Changing a nanobody against a metallopeptidase family protein

The target was a metallopeptidase family protein from the Bacteroidota/Chlorobiota group.

Target sequence: MAQQRGHIELTRDAFEEIAQDAYDALPDDFHDTIDNVYIVVEDYPSEETQKKMRVSREGLLGLYEGVPLTQRGTWYGSTPVLPDRITLYQKNIEAVCRDEDELELRIMEVLFHELGHYFGMDEKQVRAAMKKFM

Starting nanobody, numbered sequentially rather than by an antibody scheme: QVQLVESGGGLVQAGGSLRLSCAASGFTLSTYDSYWYRQAPGKEREWVAAIYVIGDLTRYADSVKGRFTISRDNAKNTVYLQMNSLKPEDTAVYYCNVIGTSPGGVYVSYWGQGTQVTVSA

Predicted starting complex, target first:
């Protein structure tokens, strides 16, 4: 497709496939550790999230939350504290990407940032890790 | 309060030049990737130019390459778009967008409100 388009728009399934590719492309160190983190995709942050994080609907690309496991409406009777959750906001990420290559890279950046919180990294450490990987 | 403010738009004849400014307040722009987008009436918003934190690397849409230059002045906390050899098809509202980590530690995408550029034939 011509590179002069505004931004990419994908189905949820296509977005999730690229998100999986972005996850798989993370450094091995991250893979060894992130088995306890679930990645969820939503179109936009809820109004509650917007208020809590003091962002506009369009302003949030991803969010790390340490919440009890709730696996897409299925509950298996017990992992009450783990895993943490990273939400990707599909429409906001797509709005800043021209094509699938940029989308994959942007998702990797979001995951890097949010995983920093999982590891307890401060913002300097997260940015340094992102710069090293890029 | 975090804010991006575009300025420098206006009416200009074809072949003319304008410089757009995007001034940031409430955060340090030098640690954000910065972008210009534009949207003509009835059309989808399109990307125009980018300047990345890493290496001050710049990228341009083919339709503006060679005519537009994105730059950043960290001392003024401002991103610029120098637009030369303007054409009627450059007529649009131009938006500044930045992506990075907010002062509150959240990964964000901030948008300005836009500035109108009109290029008459």
């Amino acid at each position: 497709m011509a590179q002069q388009r505004g931004h990419i728009e994908l189905t949820r399934d296509a977005f999730e496939e690229i998100a999986q590719d972005a996850y798989d492309a993370l450094p091995d160190d991250f893979h060894d550790t992130i088995d306890n983190v679930y990645i969820v995709v939503e179109d936009y942050p809820s109004e509650e999230t917007q208020k809590k994080m003091r962002v506009s609907r369009e302003g949030l690309l991803g969010l790390y939350e340490g919440v009890p496991l709730t696996q897409r409406g299925t509950w298996y009777g017990s992992t009450p504290v783990l895993p943490d959750r990273i939400t990707l906001y599909q429409k906001n990420i797509e709005a800043v990407c021209r094509d699938e290559d940029e989308l994959e890279l942007r998702i990797m950046e979001v995951l890097f940032h949010e995983l920093g919180h999982y590891f307890g990294m401060d913002e300097k450490q997260v940015r340094a890790a992102m710069k090293k990987f890029m | 309060q975090v804010q991006l403010v575009e300025s420098g738009g206006g009416l200009v004849q074809a072949g003319g030049s304008l410089r757009l400014s995007c001034a940031a307040s409430g955060f340090t722009l030098s640690t954000y990737d910065s972008y210009w987008y534009r949207q003509a009436p009835g059309k989808e918003r399109e990307w125009v130019a980018a300047i990345y934190v890493i290496g001050d690397l710049t990228r341009y849409a083919d339709s503006v390459k060679g005519r537009f230059t994105i730059s950043r002045d960290n001392a003024k906390n401002t991103v610029y778009l120098q637009m030369n050899s303007l054409k009627p098809e450059d007529t649009a509202v131009y938006y500044c967008n930045v992506i990075g980590t907010s002062p509150g530690g959240v990964y964000v995408s901030y948008w300005g409100q836009g500035t109108q550029v009109t290029v008459s034939a």

Every structure and every shift in binding described here was predicted, not measured.

The first candidate made two changes in the binder's CDR3 loop, I99→V and Y107→F. One would expect this variant to bind more weakly than the starting design. I99 had rested against target L61 and V96, while Y107 had shared a backbone hydrogen bond with target L61 and lain against L61, V110 and H113. Both changes were small, removing a methyl group and a hydroxyl, but the variant could not be placed reliably, leaving the loss unexplained. The start remained the running best.

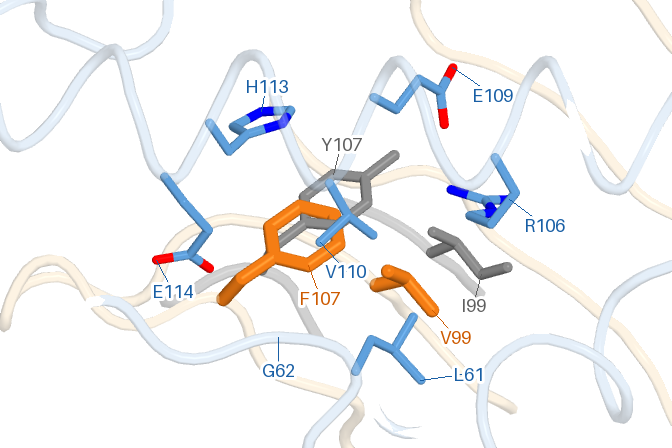
Y107→F and I99→V, with old side chains gray, new ones orange, and target residues including L61, V110 and H113 blue. Only one of the repeated predictions is pictured each time, with dashes for its possible hydrogen bonds; the description keeps to bonds found in a majority of the models.

Given I54→S in CDR2 and G100→Y in CDR3, the binder was predicted to bind far worse. I54 had leaned on target K131, and G100 had grazed target R127. No dependable binding position emerged. Serine offers less packing surface, and tyrosine may have crowded a flexible point in the loop, but neither change was tested alone. Both were dropped.

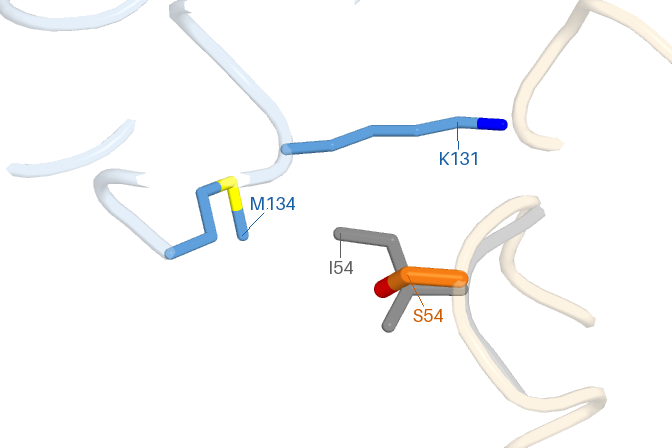
I54→S, laid onto the earlier design's pose, near target K131 and M134.

As a result of T28→S in CDR1, with V106→L and Y107→F in CDR3, predicted affinity increased. Binder position 28 made no lasting contact before or after. L106 met target M53 and L60, as valine had, perhaps fitting that greasy patch better with its longer reach. F107 kept tyrosine's contacts and added packing against target E109, while binder I99 lost touch with target L61. No single change could take the credit, and all three entered the running best.

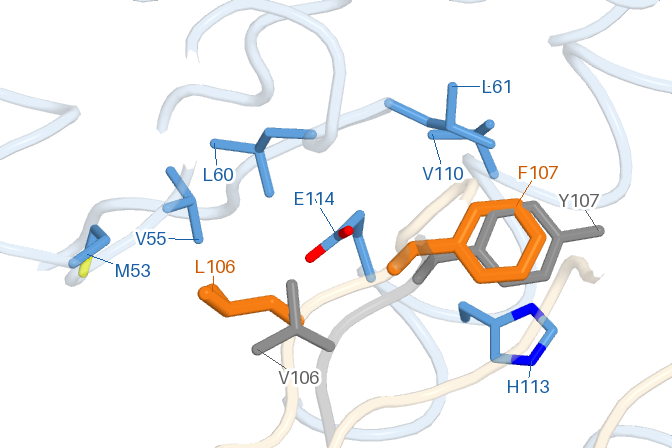
Y107→F and V106→L among target M53, L60, L61, V110 and H113.

Incorporating I54→K left computed affinity about the same. Isoleucine had no steady partner in the running best, whereas lysine hydrogen-bonded to the backbone of target M134. Such a bond may only just repay the cost of fixing a flexible, well-hydrated side chain in place. The change was not kept.

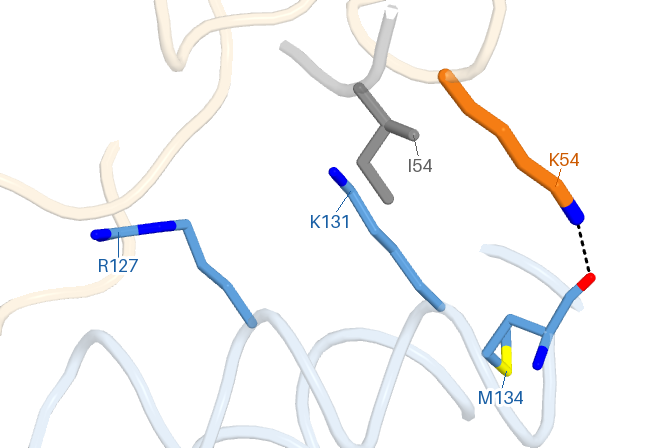
I54→K near target R127, K131 and M134.

The candidate with D33→Q in CDR1 and S109→Y in CDR3 was expected to bind far more weakly than the running best. D33 had sat near the like charge of target E109, and S109 had bonded backbone to backbone with target G59 while touching L61. A bulky ring there might have outweighed any relief of repulsion, but the modelled complex was too uncertain to tell. Neither change was retained.

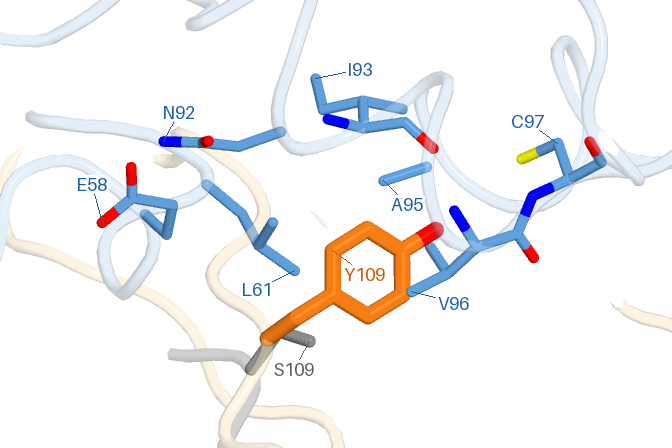
S109→Y, laid onto the earlier design's pose, near target E58, L61, A95 and V96.

Given Y35→M in CDR1, the binder was predicted to bind better. Tyrosine had hydrogen-bonded to target R106 and pressed against it, whereas methionine only brushed it. Binder D33 now formed a salt bridge with that arginine, and binder T101 gained packing against target H113. Removing the ring plausibly freed the arginine to reach a charged partner. M35 joined the running best.

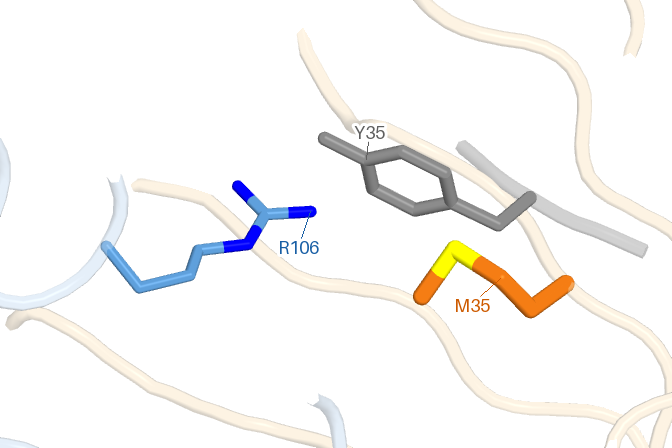
Y35→M beside target R106.

As a result of R59→L in CDR2, with G105→P and F107→M in CDR3, modelled affinity fell sharply. R59 had been near the like-charged target R98, G105 had made a backbone hydrogen bond to target H117, and F107 had nestled among target L61, E109, V110 and H113. No trustworthy complex was obtained. Proline's restricted backbone or the lost aromatic ring could have been responsible, and the running best stood.

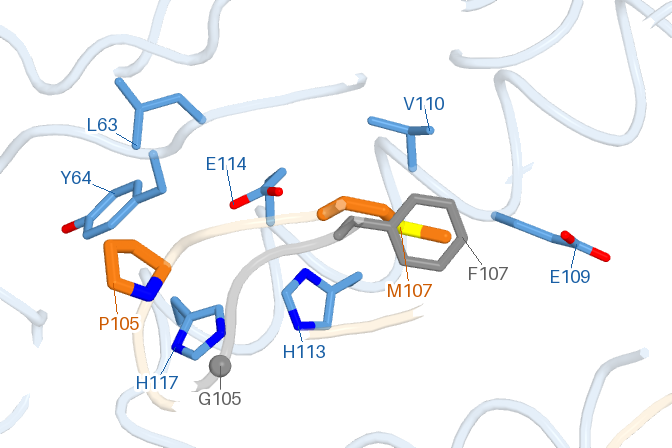
F107→M and G105→P near target E109, V110, H113 and H117.

Incorporating F107→H alone reduced predicted affinity. Histidine preserved the backbone bond to target L61 and the packing with L61, V110 and H113, but lost contact with E109. A new hydrogen bond from binder framework residue E44 to the backbone of target G6 did not compensate. The smaller, more polar ring probably suited this partly hydrophobic site less well, and F107 stayed.

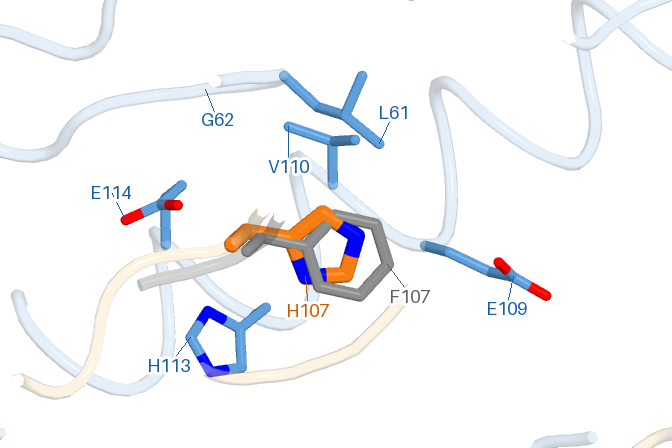
F107→H among target L61, E109, V110 and H113.

One would expect the CDR3 variant with I99→K, F107→I and S109→Q to bind far more weakly. The binder shifted on the target. K99 kept target V96 but lost R106, I107 moved its backbone bond from target L61 to G59, and Q109 had no stable contact. Binder T101 and G105 lost their holds on target H113, E123 and H117, although binder Y52 picked up target E102 and L105. The loop appeared to have slipped out of register, and the changes were discarded.

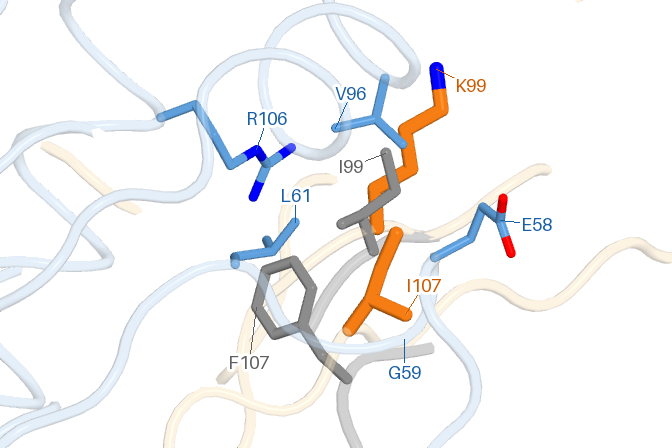
F107→I and I99→K, with the old binder laid onto the new pose, near target G59, L61, V96 and R106.

Given D33→Q together with N97→V in CDR3, the binder was predicted to bind far worse. Its salt bridge to target R106 became an ordinary hydrogen bond, while position 97 still only skimmed target V96. Binder I99 and S109 lost packing against target R106 and L61, respectively, although binder M35 reached target V96 and S109 bonded to the backbone of target E58. Losing the charge pair was a plausible cause, though not an isolated one. Neither change was kept.

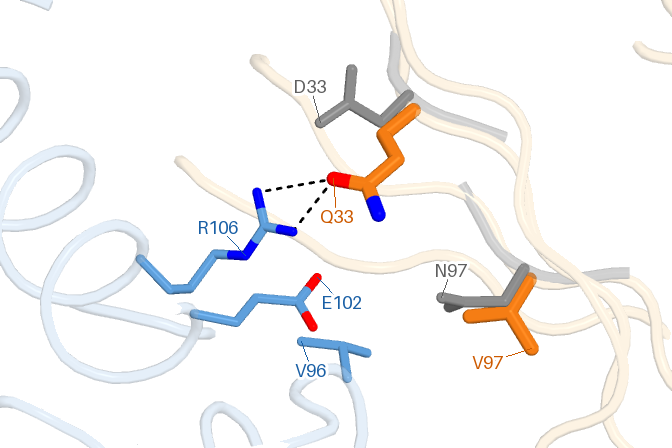
D33→Q and N97→V near target V96, E102 and R106.

As a result of V108→F in CDR3, computed affinity decreased greatly. Valine had made only glancing contact with target G59 and L61, whereas phenylalanine lay against V55, G59 and L60. The added contacts did not explain the loss, though the ring may have strained the neighbouring backbone pairing. V108 stayed.

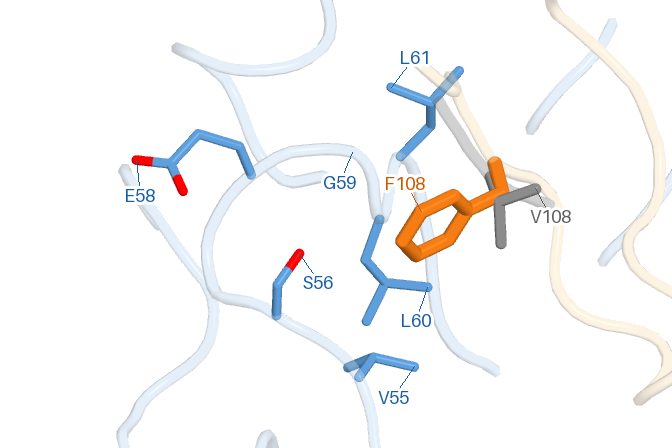
V108→F beside target V55, G59, L60 and L61.

Incorporating I99→V and T101→V in CDR3 boosted predicted affinity. V99 still met target V96 and R106, and V101 kept target H113 but not E123. In this model, binder G105 lost its bond to target H117, and binder S109 its packing against target L61. These contacts did not account for the gain, though replacing threonine's hydroxyl with a methyl may have made burial easier. Both changes were carried forward, so the running best now held V99 and F107, the pair that had fared worse in the starting background.

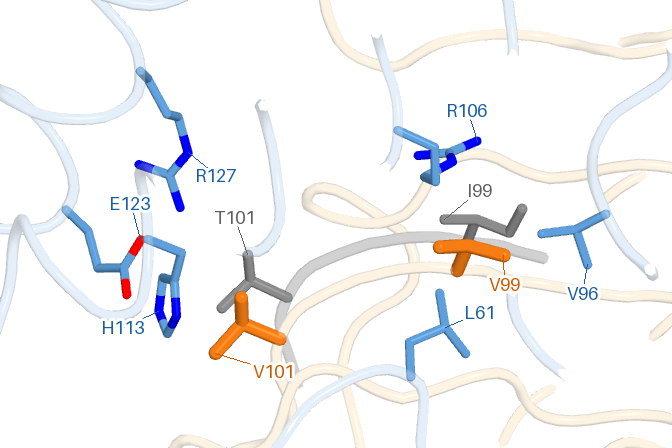
I99→V and T101→V near target V96, R106, H113 and E123.

The candidate with I54→K and N97→I was expected to bind more tightly than the running best. K54 both bonded to the backbone of target M134 and packed against that residue, where isoleucine had lacked a steady partner. I97, like asparagine, hardly reached target V96, but binder M35 gained packing there, and binder S109 bonded to the backbone of target E58. Lysine alone had been neutral earlier, suggesting a role for I97 or the altered background. Both changes were kept.

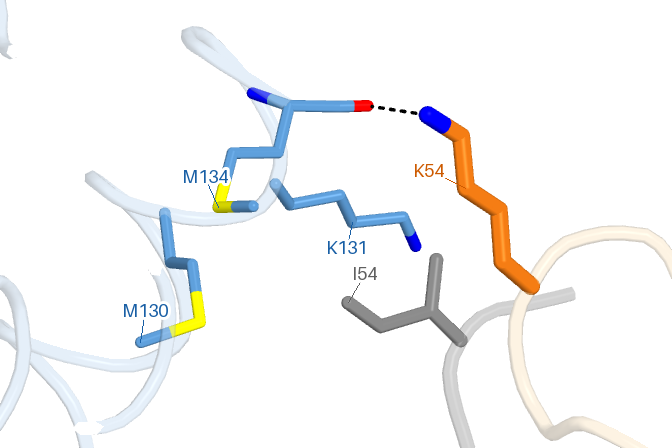
I54→K near target M130, K131 and M134.

Given V99→P, the binder was predicted to bind far worse. Proline retained the contacts with target V96 and R106, but binder V101 lost target H113 and binder S109 lost its bond to target E58. New contacts from binder W47 to target R5, and from binder V108 to target G59 and L60, did not make up for this. Proline's rigid backbone probably distorted CDR3, and V99 remained.

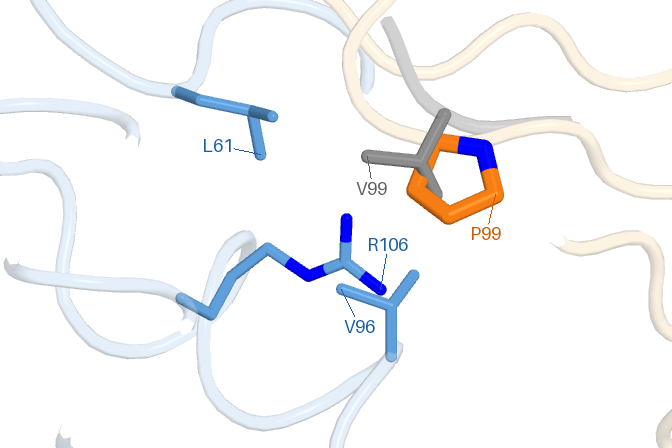
V99→P near target L61, V96 and R106.

As a result of Y52→K in CDR2, with G105→N and S109→T, modelled affinity dropped steeply. Y52 had hydrogen-bonded to target E102, whereas lysine sat near the positive target R106. N105 added contacts with target H117 but lost the backbone bond to H113, and T109 kept the bond to target G59 but not to E58. Binder K54 also lost its bond to target M134. Repulsion and lost bonds may both have mattered, and none of the changes was adopted.

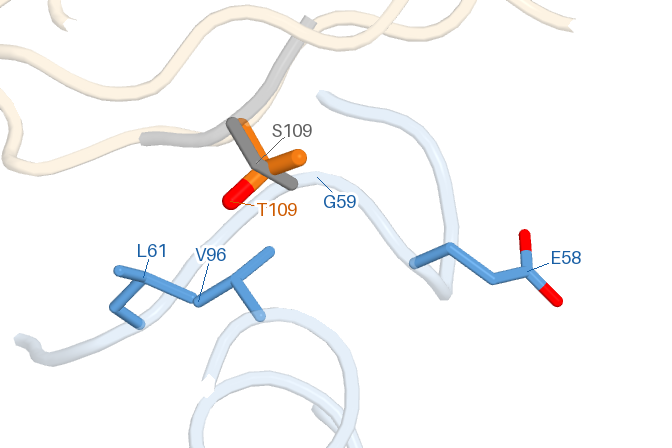
S109→T near target E58, G59, L61 and V96.

The overall best design carried T28→S, Y35→M, I54→K, N97→I, I99→V, T101→V, V106→L and Y107→F. It was predicted to bind far better than the start, with a confidently modelled interface.

Final sequence: QVQLVESGGGLVQAGGSLRLSCAASGFSLSTYDSMWYRQAPGKEREWVAAIYVKGDLTRYADSVKGRFTISRDNAKNTVYLQMNSLKPEDTAVYYCIVVGVSPGGLFVSYWGQGTQVTVSA

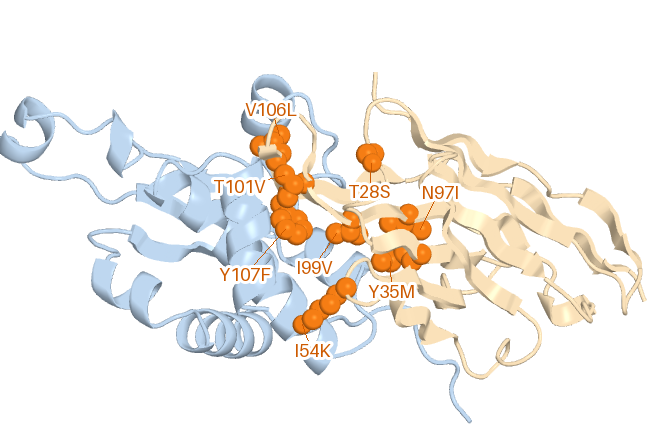
The final complex, with the target pale blue, the binder pale orange, and side chains that differ from the start as orange spheres.

The predictions favored a binder whose CDR3 paired its backbone with target L61 and G59 through positions 107 and 109. Around that pairing they favored hydrophobic side chains: phenylalanine at 107 against target L61, E109, V110 and H113, leucine at 106 against target M53 and L60, valine at 99 against target V96 and R106, and valine at 101 against target H113 and E123. Small residues supplied further hydrogen bonds, from binder G105 to target H113 and H117 and from binder S109 to target E58.

Outside CDR3, the favored binder offered aspartate at 33 to target R106, methionine rather than tyrosine at 35 beside target V96, tyrosine at 52 to target E102, and lysine at 54 to target M134, the last helping when introduced with binder I97. The clearest things to avoid in the binder were proline at 99, histidine at 107 and phenylalanine at 108. Neutralizing D33 or enlarging G100, G105 or S109 also accompanied large predicted losses, though only in combination with other changes.